Designing a minibinder for an MTH1187 family thiamine-binding protein

The target, a bacterial thiamine-binding protein of the MTH1187 family: MATASLTISADTGDGIREYVAIALDVLDELGIHYELTSMATNMEGDVATLCHALTLIHERCHAHGAVRVGSLLKIDDRIDTAQTLASKIQHVQAYRARASAKG

The starting binder, 80 residues long: MEEEEEEVPAEDDDDDDDTYYVELYSTRDGNVVVAVFSGNGSYVRARSYSPPSSTDRTLAYAALIDFAMRLMAARRRRRQ

Folding the sequences together gives this model.
């Protein structure tokens, strides 16, 4: 299982919220677990599933009226260990707790 | 522009060997670009599809999916 971060843009004068919502709808339909943040949508799944979702997102944004759609998908695909969005955060938090206790 | 692997400058040897960046976008000229880069200092590939037709997005999508499937299969074999 991989984790990923998606940033999407579309050329629009009225805001990007519609296109982010389209992206989330695609993720919901595919059963992809995601967490929306202020800068990106984080998600987890197989690499092929995540890339497939990206193509559907682009097509739906175009069908909605976007002329230009751009995206950056950063994928962290660790084969030797299954990682989730939560486990990555927990690892950093655990490290910080140990570093603070040690001084 | 020729399709060519660009060498990325050598980076610190860390956990980025499992990181990939996928860019997918269309240009004002109607080109559709799909690019995949590795974060471990290995350059993978970039492709640009010039628009003789409105179906170039479909070709870019197919190329992205094919690349992702090939990447997953190759990594799985190496890790076994």
């Amino acid at each position: 299982m991989a984790t990923a971060s998606l940033t999407i843009s579309a050329d629009t004068g009225d805001g990007i919220r519609e296109y982010v919502a389209i992206a989330l709808d695609v993720l919901d339909e595919l059963g992809i677990h995601y967490e929306l943040t202020s800068m990106a949508t984080n998600m987890e799944g197989d690499v092929a599933t995540l890339c497939h979702a990206l193509t559907l997102i682009h097509e739906r944004c175009h069908a909605h009226g976007a002329v230009r759609v751009g995206s950056l998908l950063k994928i962290d695909d660790r084969i030797d260990t299954a990682q989730t969005l939560a486990s990555k955060i927990q690892h950093v938090q655990a490290y910080r707790a140990r570093a603070s206790a040690k001084g | 522009m020729e399709e060519e692997e660009e060498e990325v400058p050598a980076e610190d040897d860390d956990d980025d060997d499992d990181t990939y960046y996928v860019e997918l976008y269309s240009t004002r000229d109607g080109n559709v670009v799909v690019a995949v880069f590795s974060g471990n200092g290995s350059y993978v590939r970039a492709r640009s599809y010039s628009p003789p037709s409105s179906t170039d997005r479909t070709l870019a999508y197919a190329a992205l999916i094919d690349f992702a499937m090939r990447l997953m299969a190759a990594r799985r074999r190496r890790r076994q």

The site combines a target strand, V69 to D76, with a helical face running from V47 to H62 and nearby loop residues such as R68, D77 and I79. The binder's first strand pairs with the target strand through backbone hydrogen bonds, while its helix lies against the helical face. All structures and changes in binding here come from computation, not experiment.

Each step swaps binder residues in the baseline, the best design so far, and is judged against it.

Step 1 makes A68K and R75Q in the binder's helix. A68 rests against target V47 and C51, while R75 forms a salt bridge with target D77 and touches I79. What do these swaps do to predicted affinity?

Result: They leave it about unchanged, and the baseline stays. K68 still touches target V47, and Q75 makes no lasting contact. The R75 salt bridge appears dispensable, though new contacts from binder S26 and R28 may compensate.

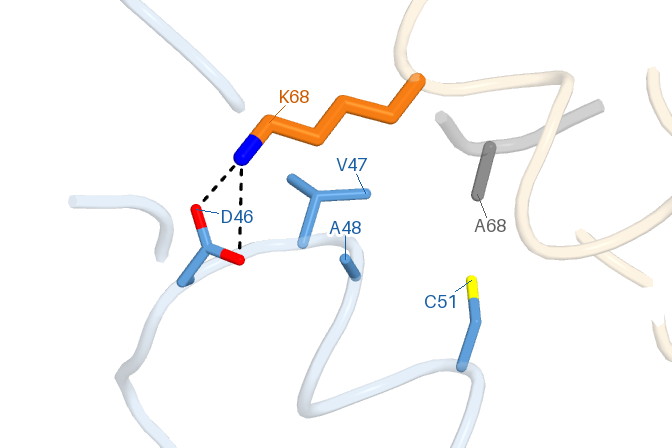
A68K near target D46, V47, A48 and C51, with the old side chain gray, the new one orange and target residues blue. Here and below, any dashes link polar atoms that lie close in one sampled model; some don't hold up in repeat predictions, and the text doesn't count them.

Step 2 pairs A68K with L24N. Binder L24, in the strand, lies against target L54 and H58 and bonds through its backbone to S71. Compared with the baseline, does predicted binding improve?

Result: No, it declines. The binder shifts, K68 loses its hold, and N24 bonds to target S71 but leaves L54 and H58. Since A68K was tolerated in step 1, the likelier cause is replacing leucine with a short polar side chain.

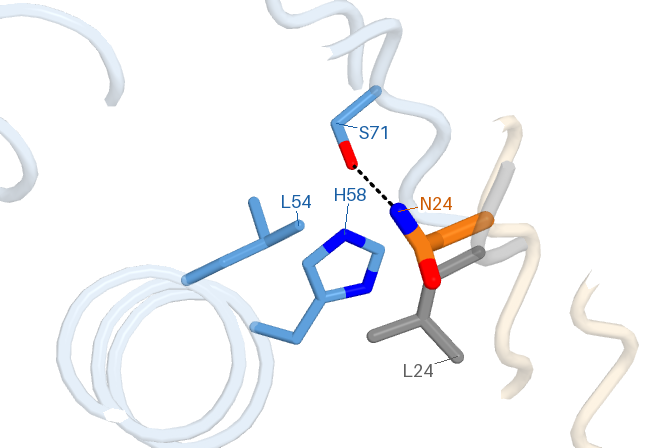
L24N beside target L54, H58 and S71.

Step 3 makes R28D in a binder loop, where the arginine lies against target R68. Is predicted binding preserved, improved or reduced?

Result: Preserved, so the baseline stands. D28 forms a salt bridge with target R68. Such a pairing may earn little where water competes for both charges.

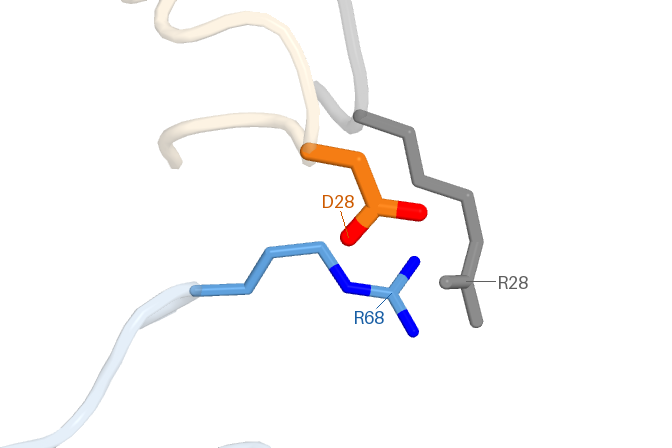
R28D beside target R68.

Step 4 makes S26R in the binder's strand, where the serine's backbone pairs with target V69. What happens to predicted affinity?

Result: It falls, and the binder can no longer be placed reliably. Arginine may be too bulky for this end of the strand pairing, and it brings positive charge near target R68.

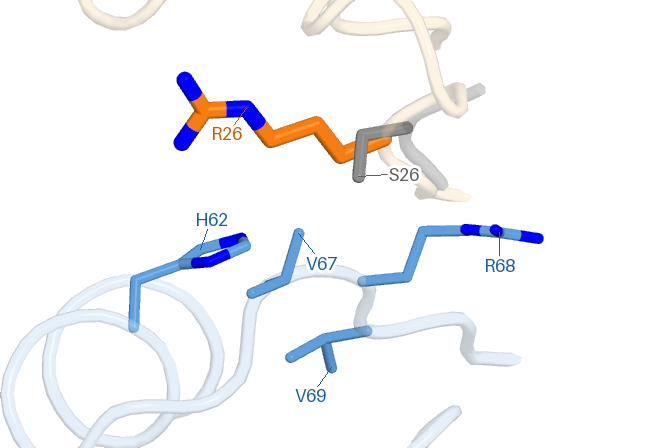
S26R near target H62, V67, R68 and V69.

Step 5 combines V22Y and Y61N. Binder V22 pairs its backbone with target L73. Y61, in the helix, covers target T55, H58 and E59 and hydrogen-bonds to E59. Is this version predicted to bind better than the baseline?

Result: No, far worse, with no dependable binding arrangement. Tyrosine could crowd position 22, and asparagine cannot cover the surface that the ring at 61 did. Either or both may be responsible.

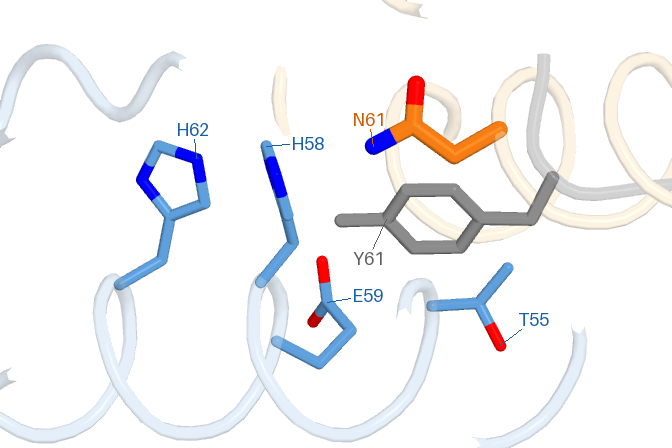
Y61N laid onto the earlier design's pose, with target T55, H58, E59 and H62.

Step 6 makes L64M in the binder's helix, where the leucine touches target C51. Is predicted binding preserved, improved or reduced?

Result: Improved, and L64M enters the baseline. M64 has no persistent target contact, but binder S26 adds a hydrogen bond to the target V69 backbone, and Y61 trades target T55 and E59 for H62. Binder R57 loses its salt bridge to target E59. Flexible methionine may let the helix settle differently, an indirect benefit.

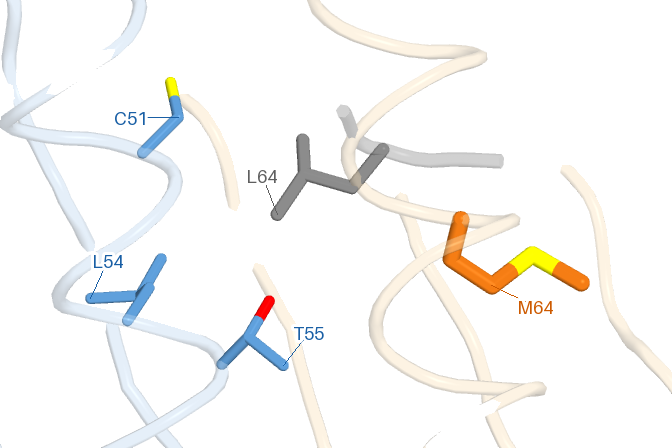
L64M near target C51, L54 and T55.

Step 7 combines V22A and I65Q. Binder V22 pairs with target L73, and I65 now nestles against target C51 and L54. What do the swaps do to predicted affinity?

Result: They lower it. The binder moves, with A22 keeping its backbone bond and Q65 leaving the nonpolar patch to bond with the target A48 backbone. Both swaps remove hydrophobic bulk, which plausibly loosens the fit, but their effects cannot be separated.

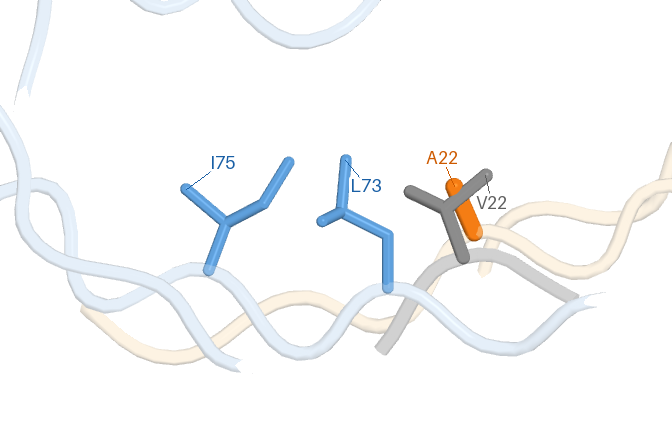
V22A beside target L73 and I75.

Step 8 makes Y25D and Y61A. Binder Y25, in the strand, only grazes target H58, V69 and G70, whereas Y61 lies against and hydrogen-bonds to target H58 and H62. Does predicted binding improve on the baseline?

Result: No, it declines. D25 remains marginal, and A61 touches only target T55. Losing the ring against the histidines is a plausible cause, although aspartate could also weaken the binder's strand.

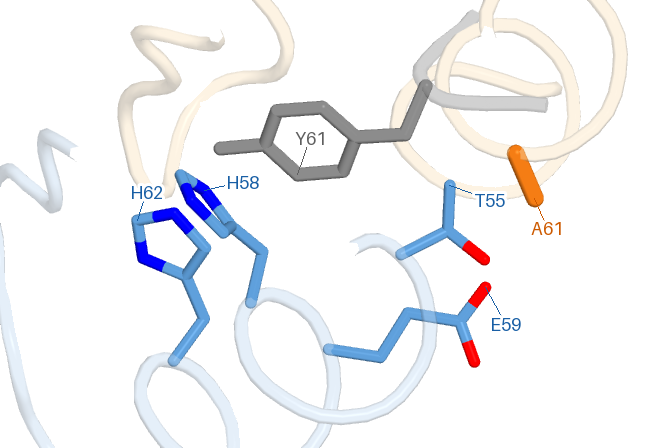
Y61A with target T55, H58, E59 and H62.

Step 9 combines D18N and S26V. Binder D18, in a loop, bonds to the target D77 backbone and touches D77 and R78, with the like-charged target D80 nearby. S26 is hydrogen-bonded to target V69. Is predicted binding preserved, improved or reduced?

Result: Greatly reduced, and the model finds no convincing placement. Asparagine is close to aspartate in shape, so suspicion leans toward valine, which is branched and lacks serine's hydroxyl. The pair alone cannot settle this.

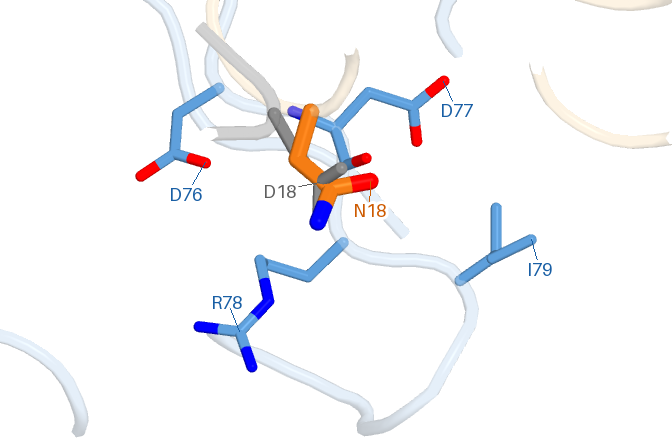
D18N near target D76, D77, R78 and I79.

Step 10 makes Y21F and R76F. Binder Y21 lies across target L72 and K74, while R76, in the helix, forms a salt bridge with target D77 and touches I79. What happens to predicted affinity?

Result: It drops. F21 keeps the tyrosine's contacts, but F76 merely leans on target D77. Replacing a charge partner with a nonpolar ring seems the likelier cost.

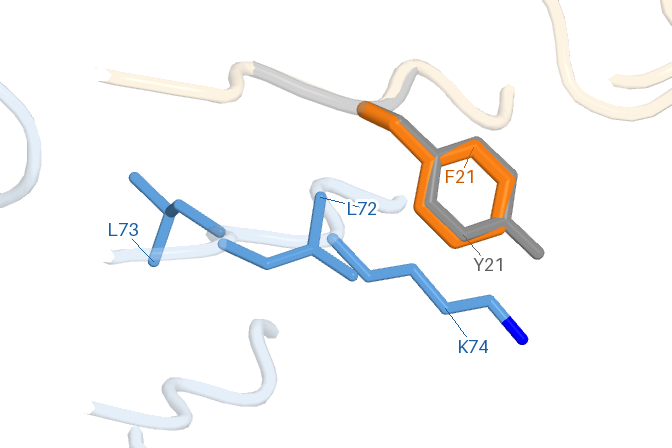
Y21F beside target L72, L73 and K74.

Step 11 makes Y21D alone, at the same binder position over target L72 and K74. Is predicted binding better than the baseline's?

Result: No, it is on a par, and the swap is not kept. D21 touches both residues and adds a salt bridge to target K74, which may offset its smaller surface. A ring seems optional here.

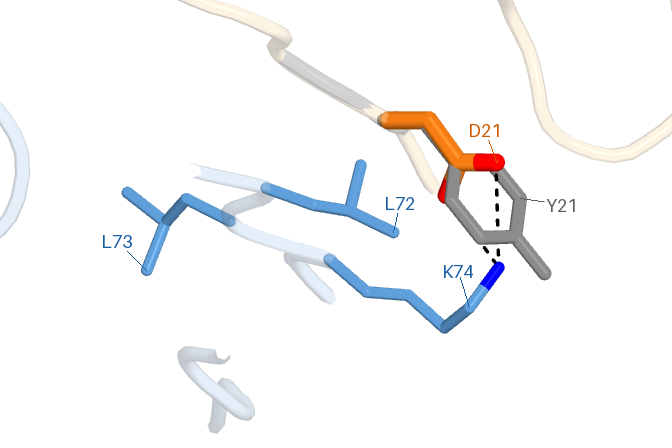
Y21D beside target L72, L73 and K74.

Step 12 repeats Y21D and adds V22N, at the binder valine paired with target L73. Is predicted binding preserved, improved or reduced?

Result: Sharply reduced, leaving the binder's position uncertain. Y21D alone was neutral, which points to V22N. Valine favors strand structure and suits the neighboring target L73 and I75, while asparagine is polar and a poorer strand former.

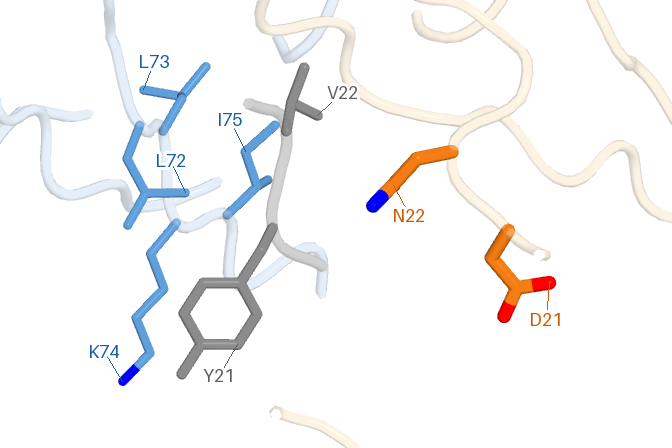
V22N and Y21D laid onto the earlier design's pose, with target L72, L73, K74 and I75.

Step 13 combines L24K and Y61F. Binder L24 touches target H58 and pairs with S71, and Y61 engages target H58 and H62. What do these swaps do to predicted affinity?

Result: They lower it greatly, and no trustworthy complex emerges. Lysine may bury a charge where leucine fitted, and phenylalanine lacks the hydroxyl for hydrogen bonding to the histidines. Neither effect is isolated.

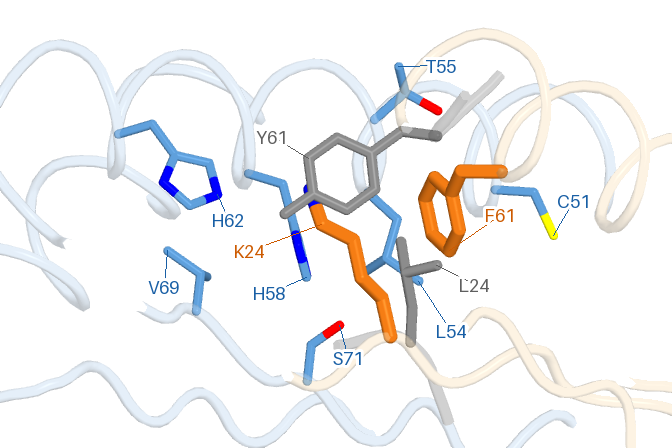
L24K and Y61F laid onto the earlier design's pose, with target C51, L54, T55, H58, H62, V69 and S71.

Step 14 makes Y61W and R79W. Binder Y61 sits against target H58 and H62, while R79, late in the helix, has no regular partner on the target. Does predicted binding improve on the baseline?

Result: No, it declines. W61 covers target T55, H58 and E59 and bonds to E59 but gives up H62, and W79 touches target I79. The larger rings find contacts, yet may disturb the fit reached in step 6.

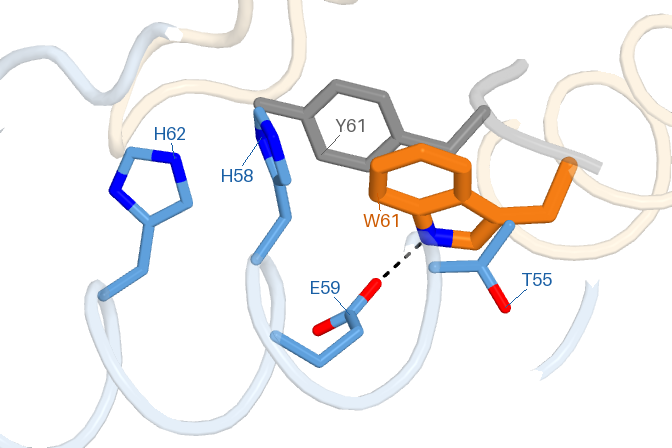
Y61W with target T55, H58, E59 and H62.

Step 15 pairs T19M with S26V. In the binder's strand, T19 touches target K74 and S26 bonds to target V69. Is predicted binding preserved, improved or reduced?

Result: Severely reduced, with no credible docked arrangement. S26V has now failed alongside different partners. Together with S26R, this suggests that position 26 needs serine's small size, though T19M may contribute.

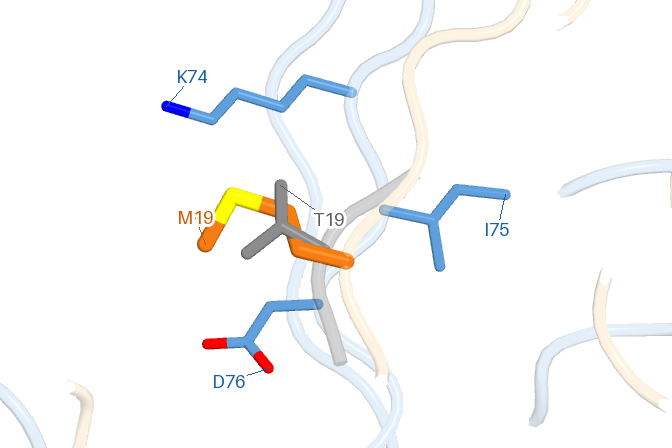
T19M near target K74, I75 and D76.

Step 16 makes L24M, at the binder leucine that touches target H58 and pairs with S71. What does it do to predicted affinity?

Result: It lowers it. M24 keeps those contacts and reaches target L54, but binder S26 loses its extra bond to target V69, and Y61 its bond to H62. Hydrophobic character is apparently not enough, and leucine's shape may matter too.

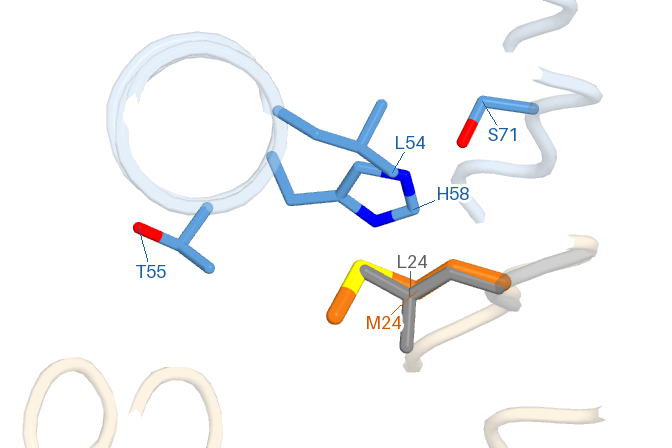
L24M with target L54, T55, H58 and S71.

Step 17 combines D18P and T58N. Binder D18 contacts target D77 and R78 and sits near the negative target D80. Binder T58, in the helix, touches target E59. Is this version predicted to bind better than the baseline?

Result: Yes, and both swaps join the baseline. P18 and N58 keep their predecessors' contacts, while the like-charge pairing with target D80 disappears. Binder R79 gains a salt bridge and a hydrogen bond to target D77, and M72 reaches target V47. Proline may relieve repulsion and stiffen the loop, but neither swap can be credited alone.

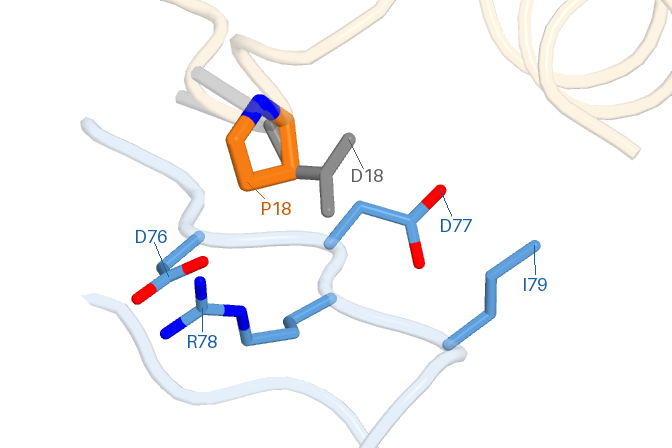
D18P near target D76, D77, R78 and I79.

Step 18 makes S54P in the binder's helix, at a serine with no sustained target contact. Is predicted binding preserved, improved or reduced?

Result: Preserved, and the baseline is unchanged. P54 also stays clear of the target. Proline is probably tolerated because it sits near the start of the helix.

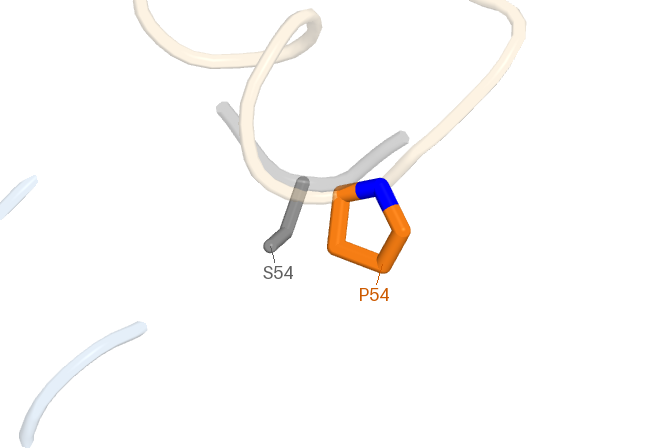
S54P, with no target residue close enough to be drawn.

Step 19 combines S54P with M72R. Binder M72, in the helix, fits against target V47 and I75. What do the swaps do to predicted affinity?

Result: They lower it. R72 turns to target D77 and I79, forming a salt bridge with D77, and the binder shifts. Since S54P alone was neutral, M72R is the likely cause: the new charge pair seems not to repay the lost hydrophobic contact.

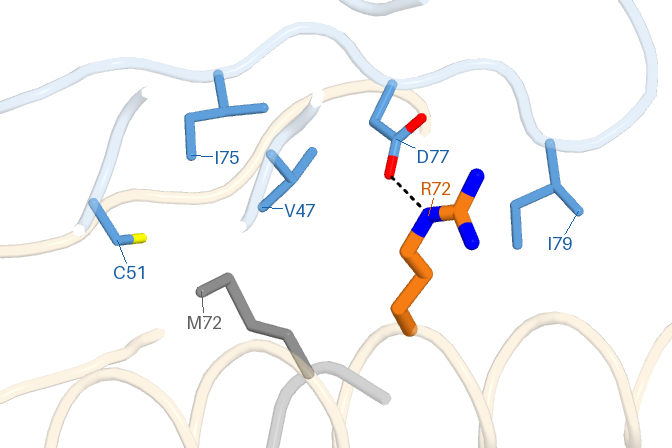
M72R with target V47, C51, I75, D77 and I79.

The best design is the one from step 17, carrying D18P, T58N and L64M. It is predicted to bind far better than the starting binder, with a confidently modelled interface.

Its sequence: MEEEEEEVPAEDDDDDDPTYYVELYSTRDGNVVVAVFSGNGSYVRARSYSPPSSTDRNLAYAAMIDFAMRLMAARRRRRQ

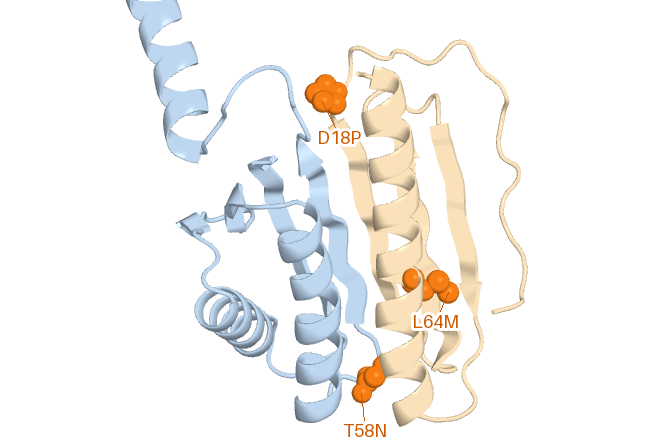
The whole final complex, with the target pale blue, the binder pale orange and side chains that differ from the start as orange spheres.

For this target, the predictions favor an intact strand pairing, with binder positions 18, 20, 22, 24 and 26 bonded to the backbone of target D77, I75, L73, S71 and V69. They prefer valine at 22, leucine at 24 and a small serine at 26. Proline at 18 and asparagine at 58 help as a pair, while binder positions 21 and 28 accept aspartate without gain.

Along the binder's helix, the predictions favor methionine at 64 and nonpolar I65, M69 and M72 against the target patch of V47, A48, C51, L54 and I75. Tyrosine at 61 suits target H58 and H62, although its replacements were never tried alone, and arginines at 76 and 79 complement target D77. The changes to avoid are polar side chains at 22 or 24, extra bulk at 26, and giving up a hydrophobic contact to gain a salt bridge.